User: The target is thymidylate kinase from Alphaproteobacteria, the enzyme that phosphorylates dTMP, and the binder is a nanobody.

Target: MSGILITFEGGEGSGKTTQIQSLVKWLESEFSNTELVVTREPGGTEGAELIRDLLVRGASDRWQPITEALLMSASRHEHIKNVIEPALAQNKIVISDRFFDSTTIYQGIVGGVDAQAVATLTKLACGNVIPDLTFLMDMDAKVGLARAGNRDDDETRFEEKGLSFHQKVRDAFLKLAHMNENRFVIVDATKTTSEIADIIRNKVATLVAMKDAG

Starting nanobody: EVQLVESGGGVVQPGRSLRLSCAASGFTLYEYFMHWVRQAPGKGLEWIGNINDEGDTDYNPSLKSLVTISRDDSTNTLYLQMNSLRAEDTAIYYCAREANAYVVGGNPPEYLDYWGKGTLVTVSS

In silico complex, binder last:
């Protein structure tokens, strides 16, 4: 079986972490001879974690949009070269909480960075690495913010931008997913944890079967 | 340098409550998933729960009604609130950081890359 890259995308409070944990447990039981790597962006290496700190701390307007895209892409390139590419070359299943689609949405479509510039940065950061399957955890922005606001942490740069921003993010993700139906699965994140897990498991099982047949 | 320092342990009577602290340095606490784990005398490690980078918590089902994990981002400090303490809660309590990238498996779990030295809680009348 060749290496598989699965990514999870979606707004705040959409349940990505819970579903990743559920998927990992299921993969361990069903595909025990295949190694799994769990990771997330920005971050995943020592250098990428330093860049993550620059991105997530401070005021919501700390960075110019292009600076933010450059920092995200730099973190992503370190992550690709030191974690994702090696794991895929060893035929592992890699599960990433966010990937380049987050930059397309947050820095590009919503953040105003030119689409050609974002595409160039993505190509530089990722080369030919493209997710085999991307789950978009879709939830109404108001519901997602309410779930996120129940945490004990005070603020992050991205949560402080308000409902209008988060609604734009959701709409942009849905549009991107509809334009890329060959790899995106839109998941209604208001369903129960068990229902969502079943949807994800069925899609991943099909993907693994296709990779084994190829 | 990454460091985790637990405090707040000691001797406490059954039925009382206790709040443990974990001061983090060398990294920004809310950028990582953080865990509480305990080890009773002569026993293996028992996972208590975690708090993720979005502030969501998950708990060992057997402890869920008795514990609460929280954090204070301004002081870079993780907390474990324990209620209705019992003699079986006597243990060394550790905070631990989850790596942002890891290979699944291992014993102890490789996904916990930094651990504190622990703080002893003794529940005794």

What is the site like?

Advisor: It spans helices, strands and loops, mixing charged target residues such as Arg40, Glu49 and Arg52 with polar Thr17 and Gln21 and nonpolar Leu36 and Val38. Numbering runs sequentially along each chain, without an antibody scheme. All structures and outcomes here are a model's predictions, plausible but unverified by experiment.

User: Evaluate how Tyr102Asn, in CDR3, affects the starting nanobody.

Advisor: The starting design has no reliable placement on the target, so Tyr102 has no known partners. The mutant probably underperforms it in predicted binding. Its placement is also uncertain, so contacts cannot explain the drop.

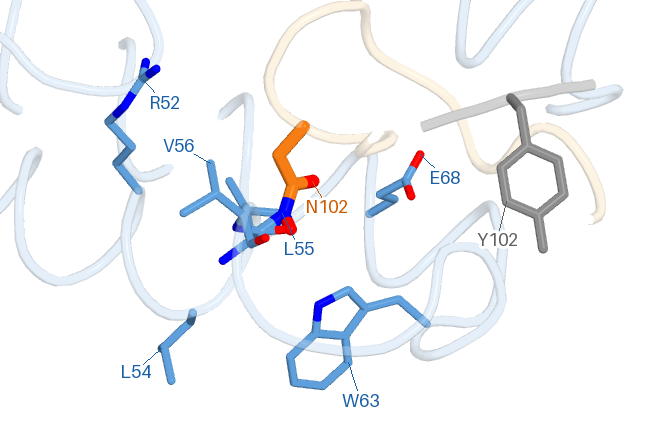
Tyr102Asn near target Arg52, Val56 and Trp63, with the earlier binder laid onto the new pose, the old side chain gray, the new one orange and target residues blue. The close-ups each come from a single predicted structure, whose polar contacts are dashed; a bond that most other predictions lack is treated as absent in the text.

User: Could Val104Tyr, also in CDR3, weaken the interaction?

Advisor: Val104 likewise has no dependable contacts. Yes, the mutation likely weakens modelled binding. No clear pose emerges to suggest why, and the starting design remains the current lead.

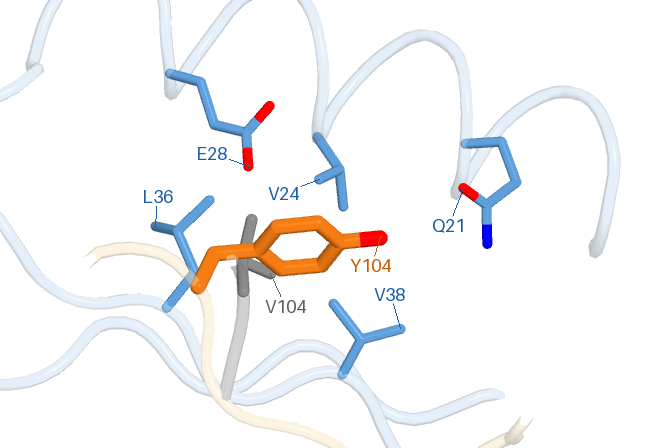
Val104Tyr with target Val24, Glu28 and Leu36.

User: Would Asp53Glu in CDR2 be a step backward?

Advisor: What the binder's Asp53 touches is unresolved. Yes, predicted binding worsens. The mutation lengthens the side chain and keeps its charge, but without a settled pose the cause is unknown.

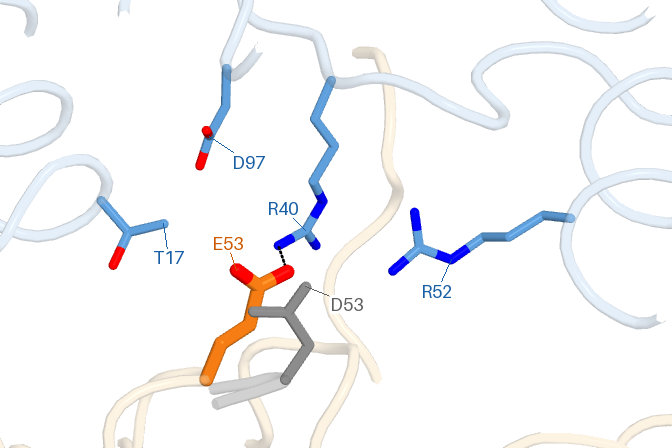
Asp53Glu with target Thr17, Arg40 and Asp97.

User: Does the Asn100Leu mutant outperform the current lead?

Advisor: Asn100, in CDR3, has no assignable contacts. Yes, the mutant is predicted to bind better, and it becomes the current lead. A defined pose appears, with Leu100 resting against target Glu49 and Arg52 while its backbone hydrogen-bonds to Thr39 and the backbone of Arg40. Charged side chains have nonpolar stems, and leucine may anchor the loop by covering them.

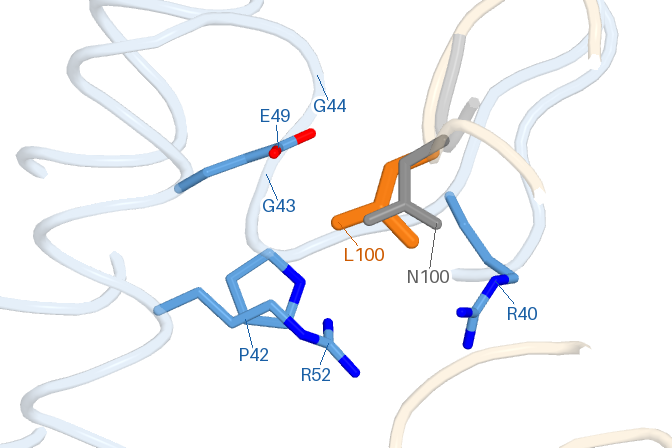
Asn100Leu with target Arg40, Glu49 and Arg52.

User: What does Tyr30Arg in CDR1 do to binding?

Advisor: Tyr30 makes no lasting contact with the target. Predicted binding holds steady, and the mutation is not kept. Arginine finds no stable partner either, which may explain the indifference.

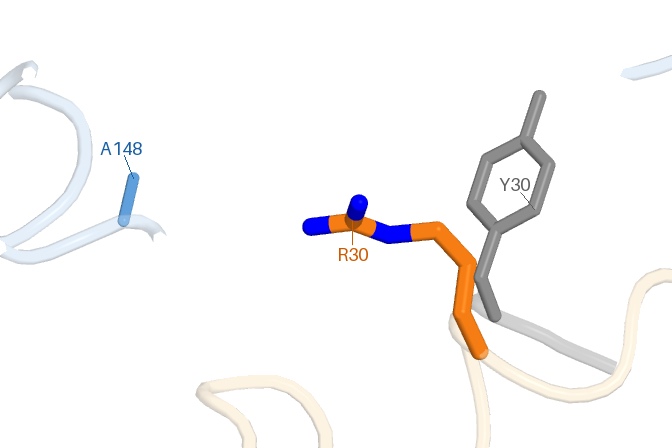
Tyr30Arg with target Ala148.

User: Is the Arg97Lys mutant a stronger or weaker binder than the current lead?

Advisor: Arg97, in CDR3, forms a salt bridge with target Glu49. The mutant is predicted to be about on par, so arginine stays. Lysine loses the bridge, but binder Tyr32 gains a hydrogen bond to Glu49, and binder Asp113 no longer sits close to that like charge. These changes may cancel out.

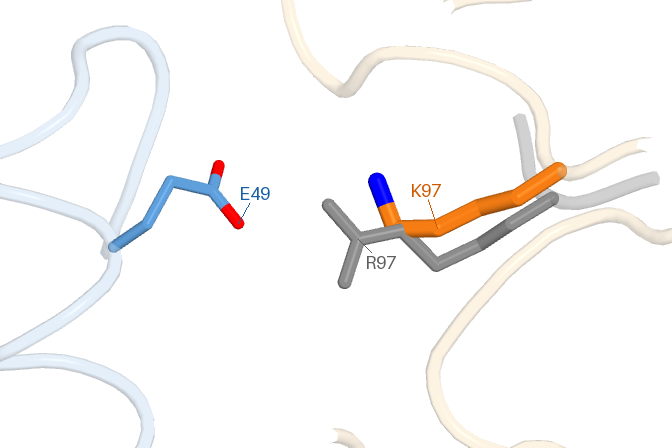
Arg97Lys with target Glu49.

User: Evaluate Leu100His against the current lead.

Advisor: Leu100 lies against target Glu49 and Arg52, with backbone bonds to Thr39 and Arg40. The mutant is predicted to underperform by a wide margin, and it no longer has a reliable pose. A rigid, polar ring may fit poorly where leucine sits.

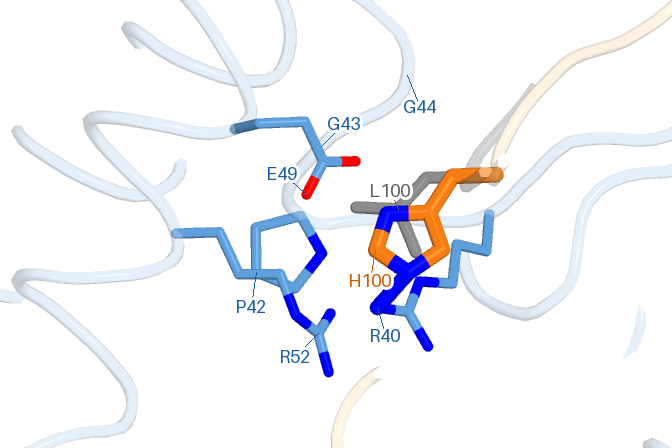
Leu100His with target Arg40, Glu49 and Arg52.

User: Could Pro109Ile in CDR3 weaken the interaction?

Advisor: Pro109 has no persistent target contact. Weakening is unlikely; the mutation is expected to strengthen binding, and it joins Asn100Leu in the current lead. Ile109 also stays off the target, but binder Val104 now meets target Val38. The benefit may be indirect, with the removal of proline letting the loop settle differently.

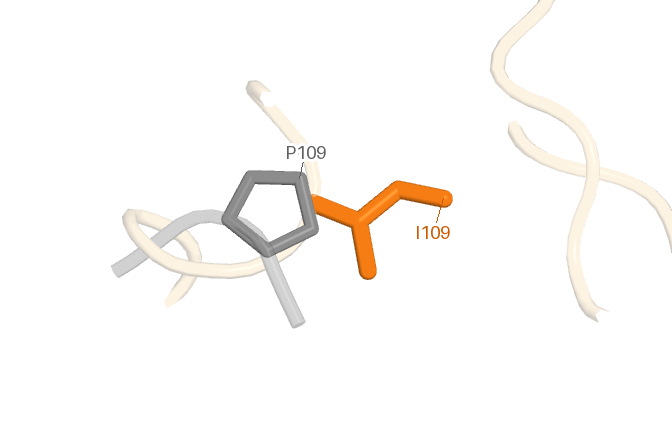
Pro109Ile, with no target residue near enough to draw.

User: Would Tyr30Arg be a step backward on this new background?

Advisor: Tyr30 still lacks a steady partner. No, the prediction is more like standing still, and tyrosine stays. Arg30 now lies against target Asp154 but also near target Arg157, so repulsion may offset the added contact.

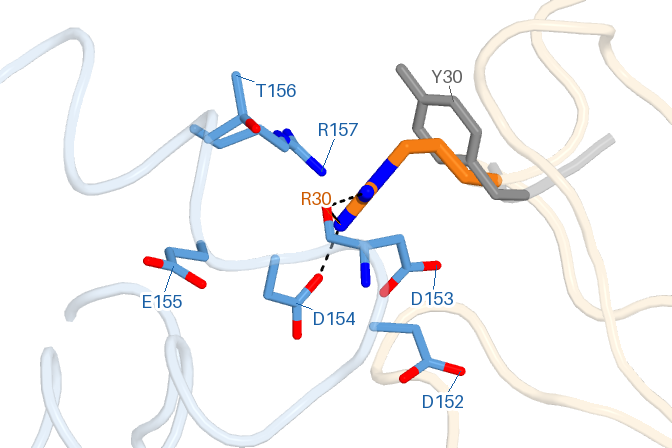
Tyr30Arg with target Asp154 and Arg157.

User: Does Arg97Asp/Tyr102Thr/Val103Tyr outperform the current lead?

Advisor: In CDR3, Arg97 bridges to target Glu49, Tyr102 lies against Val38 and pairs with its backbone, and Val103 touches Glu35. No, the mutant is predicted to bind far worse, and its placement becomes uncertain. Aspartate could repel Glu49, and the other mutations could disturb the backbone pairing, but none can be blamed individually.

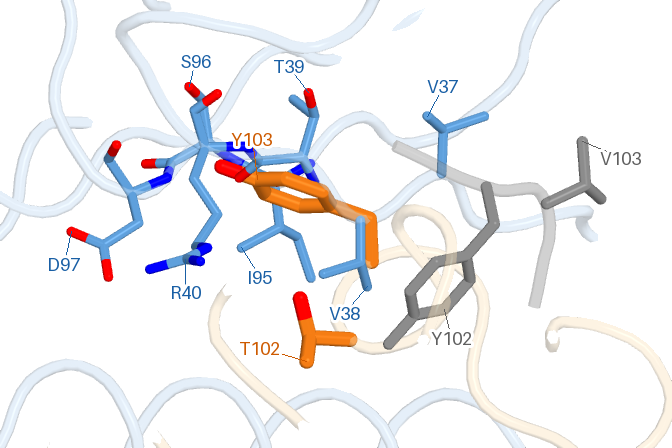
Val103Tyr and Tyr102Thr near target Val37, Val38 and Thr39, with the mutant laid onto the earlier design's pose.

User: What does Thr28Pro in CDR1 do to binding?

Advisor: Thr28 has no consistent contact. Nothing notable happens to computed binding, and the current lead stands. Proline reaches target Val56, but this nonpolar contact apparently adds little.

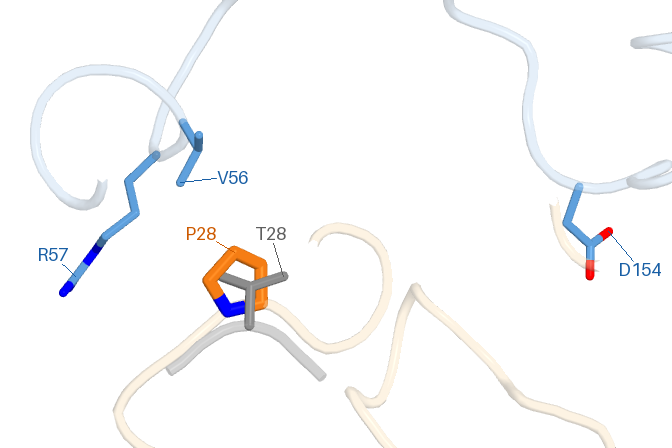
Thr28Pro with target Val56, Arg57 and Asp154.

User: Is Tyr30Phe/Glu54Arg/Gly105Ile stronger or weaker than the current lead?

Advisor: Tyr30 has no regular partner, Glu54 in CDR2 rests on target Thr17, and Gly105 in CDR3 grazes target Glu28. The mutant is predicted to be much weaker, with no dependable pose. Reversing a charge or losing glycine's flexibility could each contribute, but this mutant cannot separate the effects.

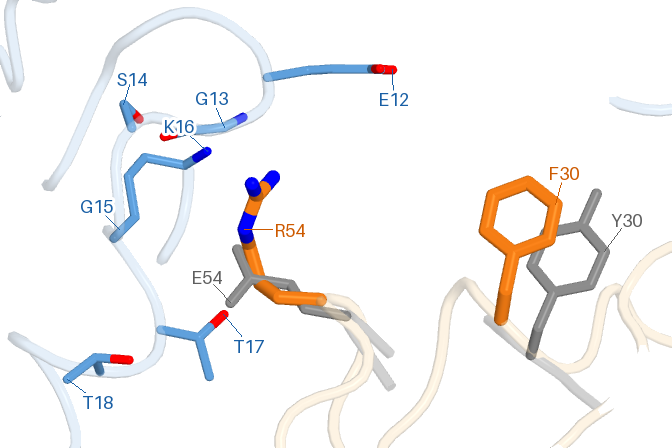
Glu54Arg and Tyr30Phe with target Gly15, Lys16, Thr17 and Thr18.

User: Evaluate how Asp58Glu in CDR2 affects the binder.

Advisor: Asp58 does not steadily engage the target. The mutant probably matches the current lead in modelled binding and is set aside. The longer glutamate forms a salt bridge with target Lys25, but such pairs often gain little when water competes for the charges, as it may here.

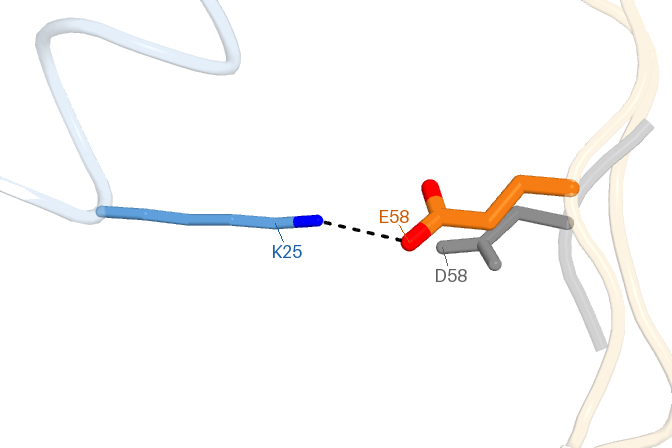
Asp58Glu with target Lys25.

User: Could Glu54Arg alone weaken the interaction?

Advisor: Glu54 sits against target Thr17. Yes, the mutation is expected to weaken binding. Arginine only brushes target Gly13, Thr17 and Ala148, and binder Asp53 loses its hydrogen bond to Thr17, although Leu100 recovers a backbone bond to target Thr39. The region around Thr17 resembles a phosphate-binding loop, which would plausibly prefer an acidic side chain.

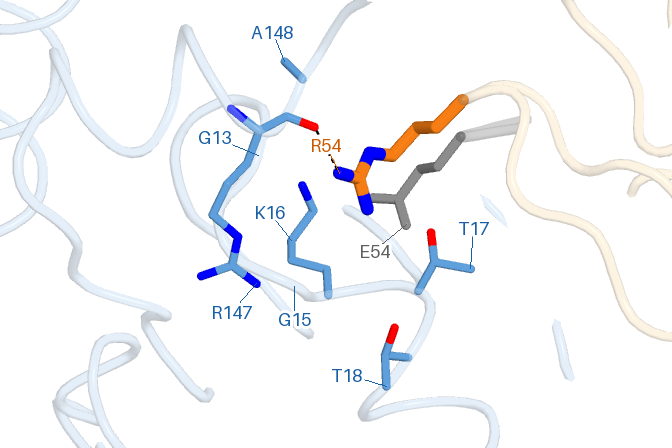
Glu54Arg with target Gly13, Thr17 and Ala148.

User: Would Leu100Thr be a step backward?

Advisor: Leu100 currently contacts target Gly43, Glu49 and Arg52 and pairs with the backbone of Arg40. No, predicted binding stays about level, and leucine is retained. Threonine touches Arg40 and Glu49 and hydrogen-bonds to the latter. Binder Tyr32 also bonds to Glu49, and binder Thr28 to target Asp53, while Glu49 loses both its bridge to binder Arg97 and its unfavorable neighbor, binder Asp113. Unlike asparagine and histidine, leucine and threonine offer methyl groups for packing, which may be why both fit.

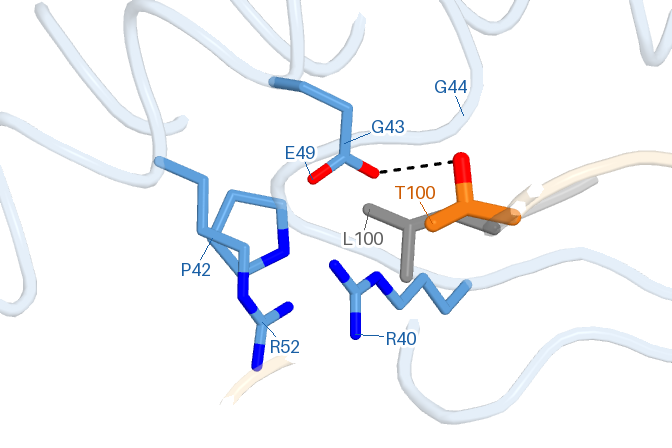
Leu100Thr with target Arg40, Gly43, Glu49 and Arg52.

User: Does the CDR2 mutant Asn52Phe outperform the current lead?

Advisor: Asn52 leans on target Thr17. No, the mutant is predicted to underperform. Phenylalanine contacts target Thr17 and Arg40, and binder Phe33 reaches target Gln21, but binder Asp53 again loses its hydrogen bond to Thr17. The ring may disrupt a polar arrangement worth more than the extra packing.

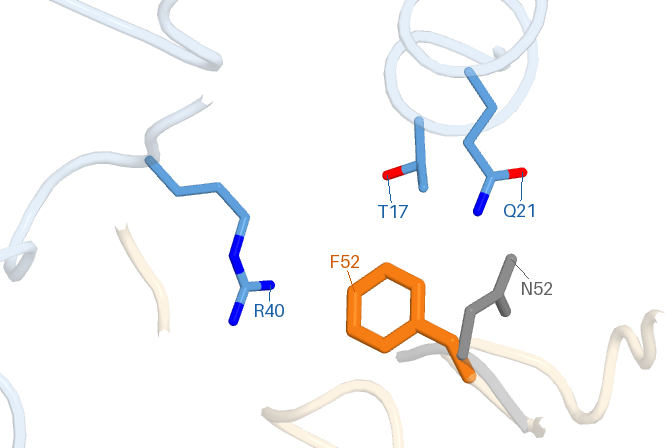
Asn52Phe with target Thr17, Gln21 and Arg40.

User: What does Asp56His in CDR2 do to binding?

Advisor: Asp56 only skims target Thr18. Modelled binding holds steady, so aspartate stays. Histidine touches Thr18 just as lightly, suggesting that little depends on this side chain in the current lead.

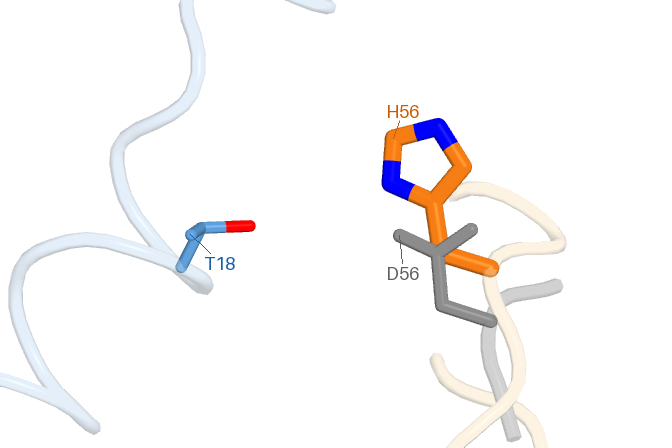
Asp56His with target Thr18.

User: Is Tyr30Arg/Glu98Gln/Gly105Lys stronger or weaker than the current lead?

Advisor: Tyr30 in CDR1 and Glu98 in CDR3 lack steady contacts, while Gly105 grazes target Glu28. The mutant is predicted to be stronger and becomes the current lead. Arg30 and Gln98 find no stable partners, and Lys105 still only brushes Glu28. Elsewhere, binder Phe33 gains packing and Asn52 a hydrogen bond, both with target Gln21. Binder Glu31 and Val104 lose contact with target Val56 and Val38 respectively, and Leu100 loses its backbone bond to Arg40.

The added positive charge may suit nearby acidic target residues, but the contacts give no clear explanation. Tyr30Arg alone makes little difference, and neither of the other mutations is isolated, so the credit belongs to the combination.

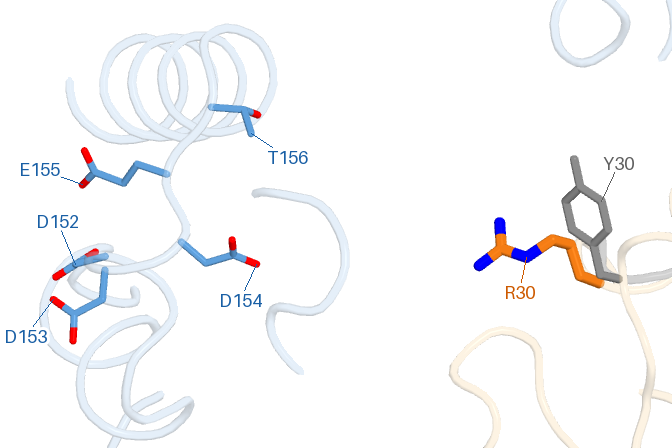
Tyr30Arg with the target stretch from Asp152 to Thr156.

User: Which design is best overall?

Advisor: It is the one carrying Tyr30Arg/Glu98Gln/Asn100Leu/Gly105Lys/Pro109Ile. It is predicted to bind far better than the start, with moderate confidence in the modelled interface.

Final nanobody: EVQLVESGGGVVQPGRSLRLSCAASGFTLREYFMHWVRQAPGKGLEWIGNINDEGDTDYNPSLKSLVTISRDDSTNTLYLQMNSLRAEDTAIYYCARQALAYVVKGNPIEYLDYWGKGTLVTVSS

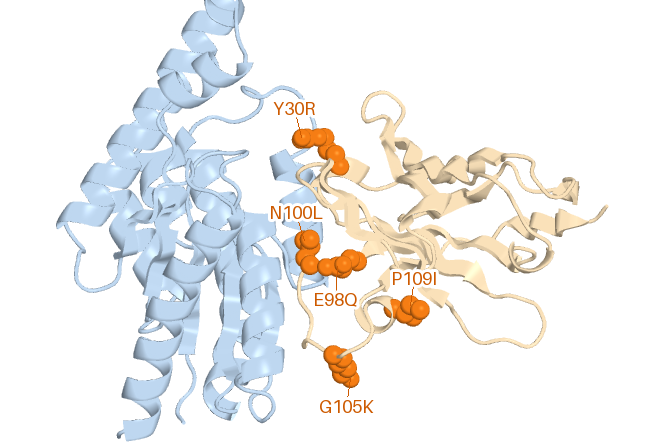
The whole final complex, with the target pale blue, the binder pale orange and side chains that differ from the start as orange spheres.

User: What does this target want from a binder?

Advisor: In CDR3, the predictions favor leucine at position 100 against target Glu49 and Arg52, with threonine a comparable alternative. Small Ala101 fits against target Thr39, Gly44 and Val83, while Tyr102 and Val104 provide packing and backbone pairing with target Val38 and Leu36 respectively. Arg97 bridges to Glu49, though lysine is tolerated. Away from direct contact, isoleucine is favored over proline at 109, and Arg30, Gln98 and Lys105 are favored as a set.

In CDR2, they favor compact polar and acidic side chains. Binder Asn52 hydrogen-bonds to target Gln21, binder Asp53 engages Thr17 and Arg40, and binder Glu54 bonds to Thr18 and the backbone of Gly15 and Lys16. From CDR1, Phe33 covers target Thr17 and Gln21, and Glu31 forms a salt bridge with target Arg52.

The predictions argue against histidine or asparagine at binder position 100, phenylalanine at 52, arginine at 54 and the combination Arg97Asp/Tyr102Thr/Val103Tyr. On the starting design, they also disfavor Asp53Glu, Tyr102Asn and Val104Tyr. New contacts from positions 28, 30 or 58 bring little predicted gain alone, so the priority is to preserve the packing of CDR3 and the hydrogen bonds of CDR2.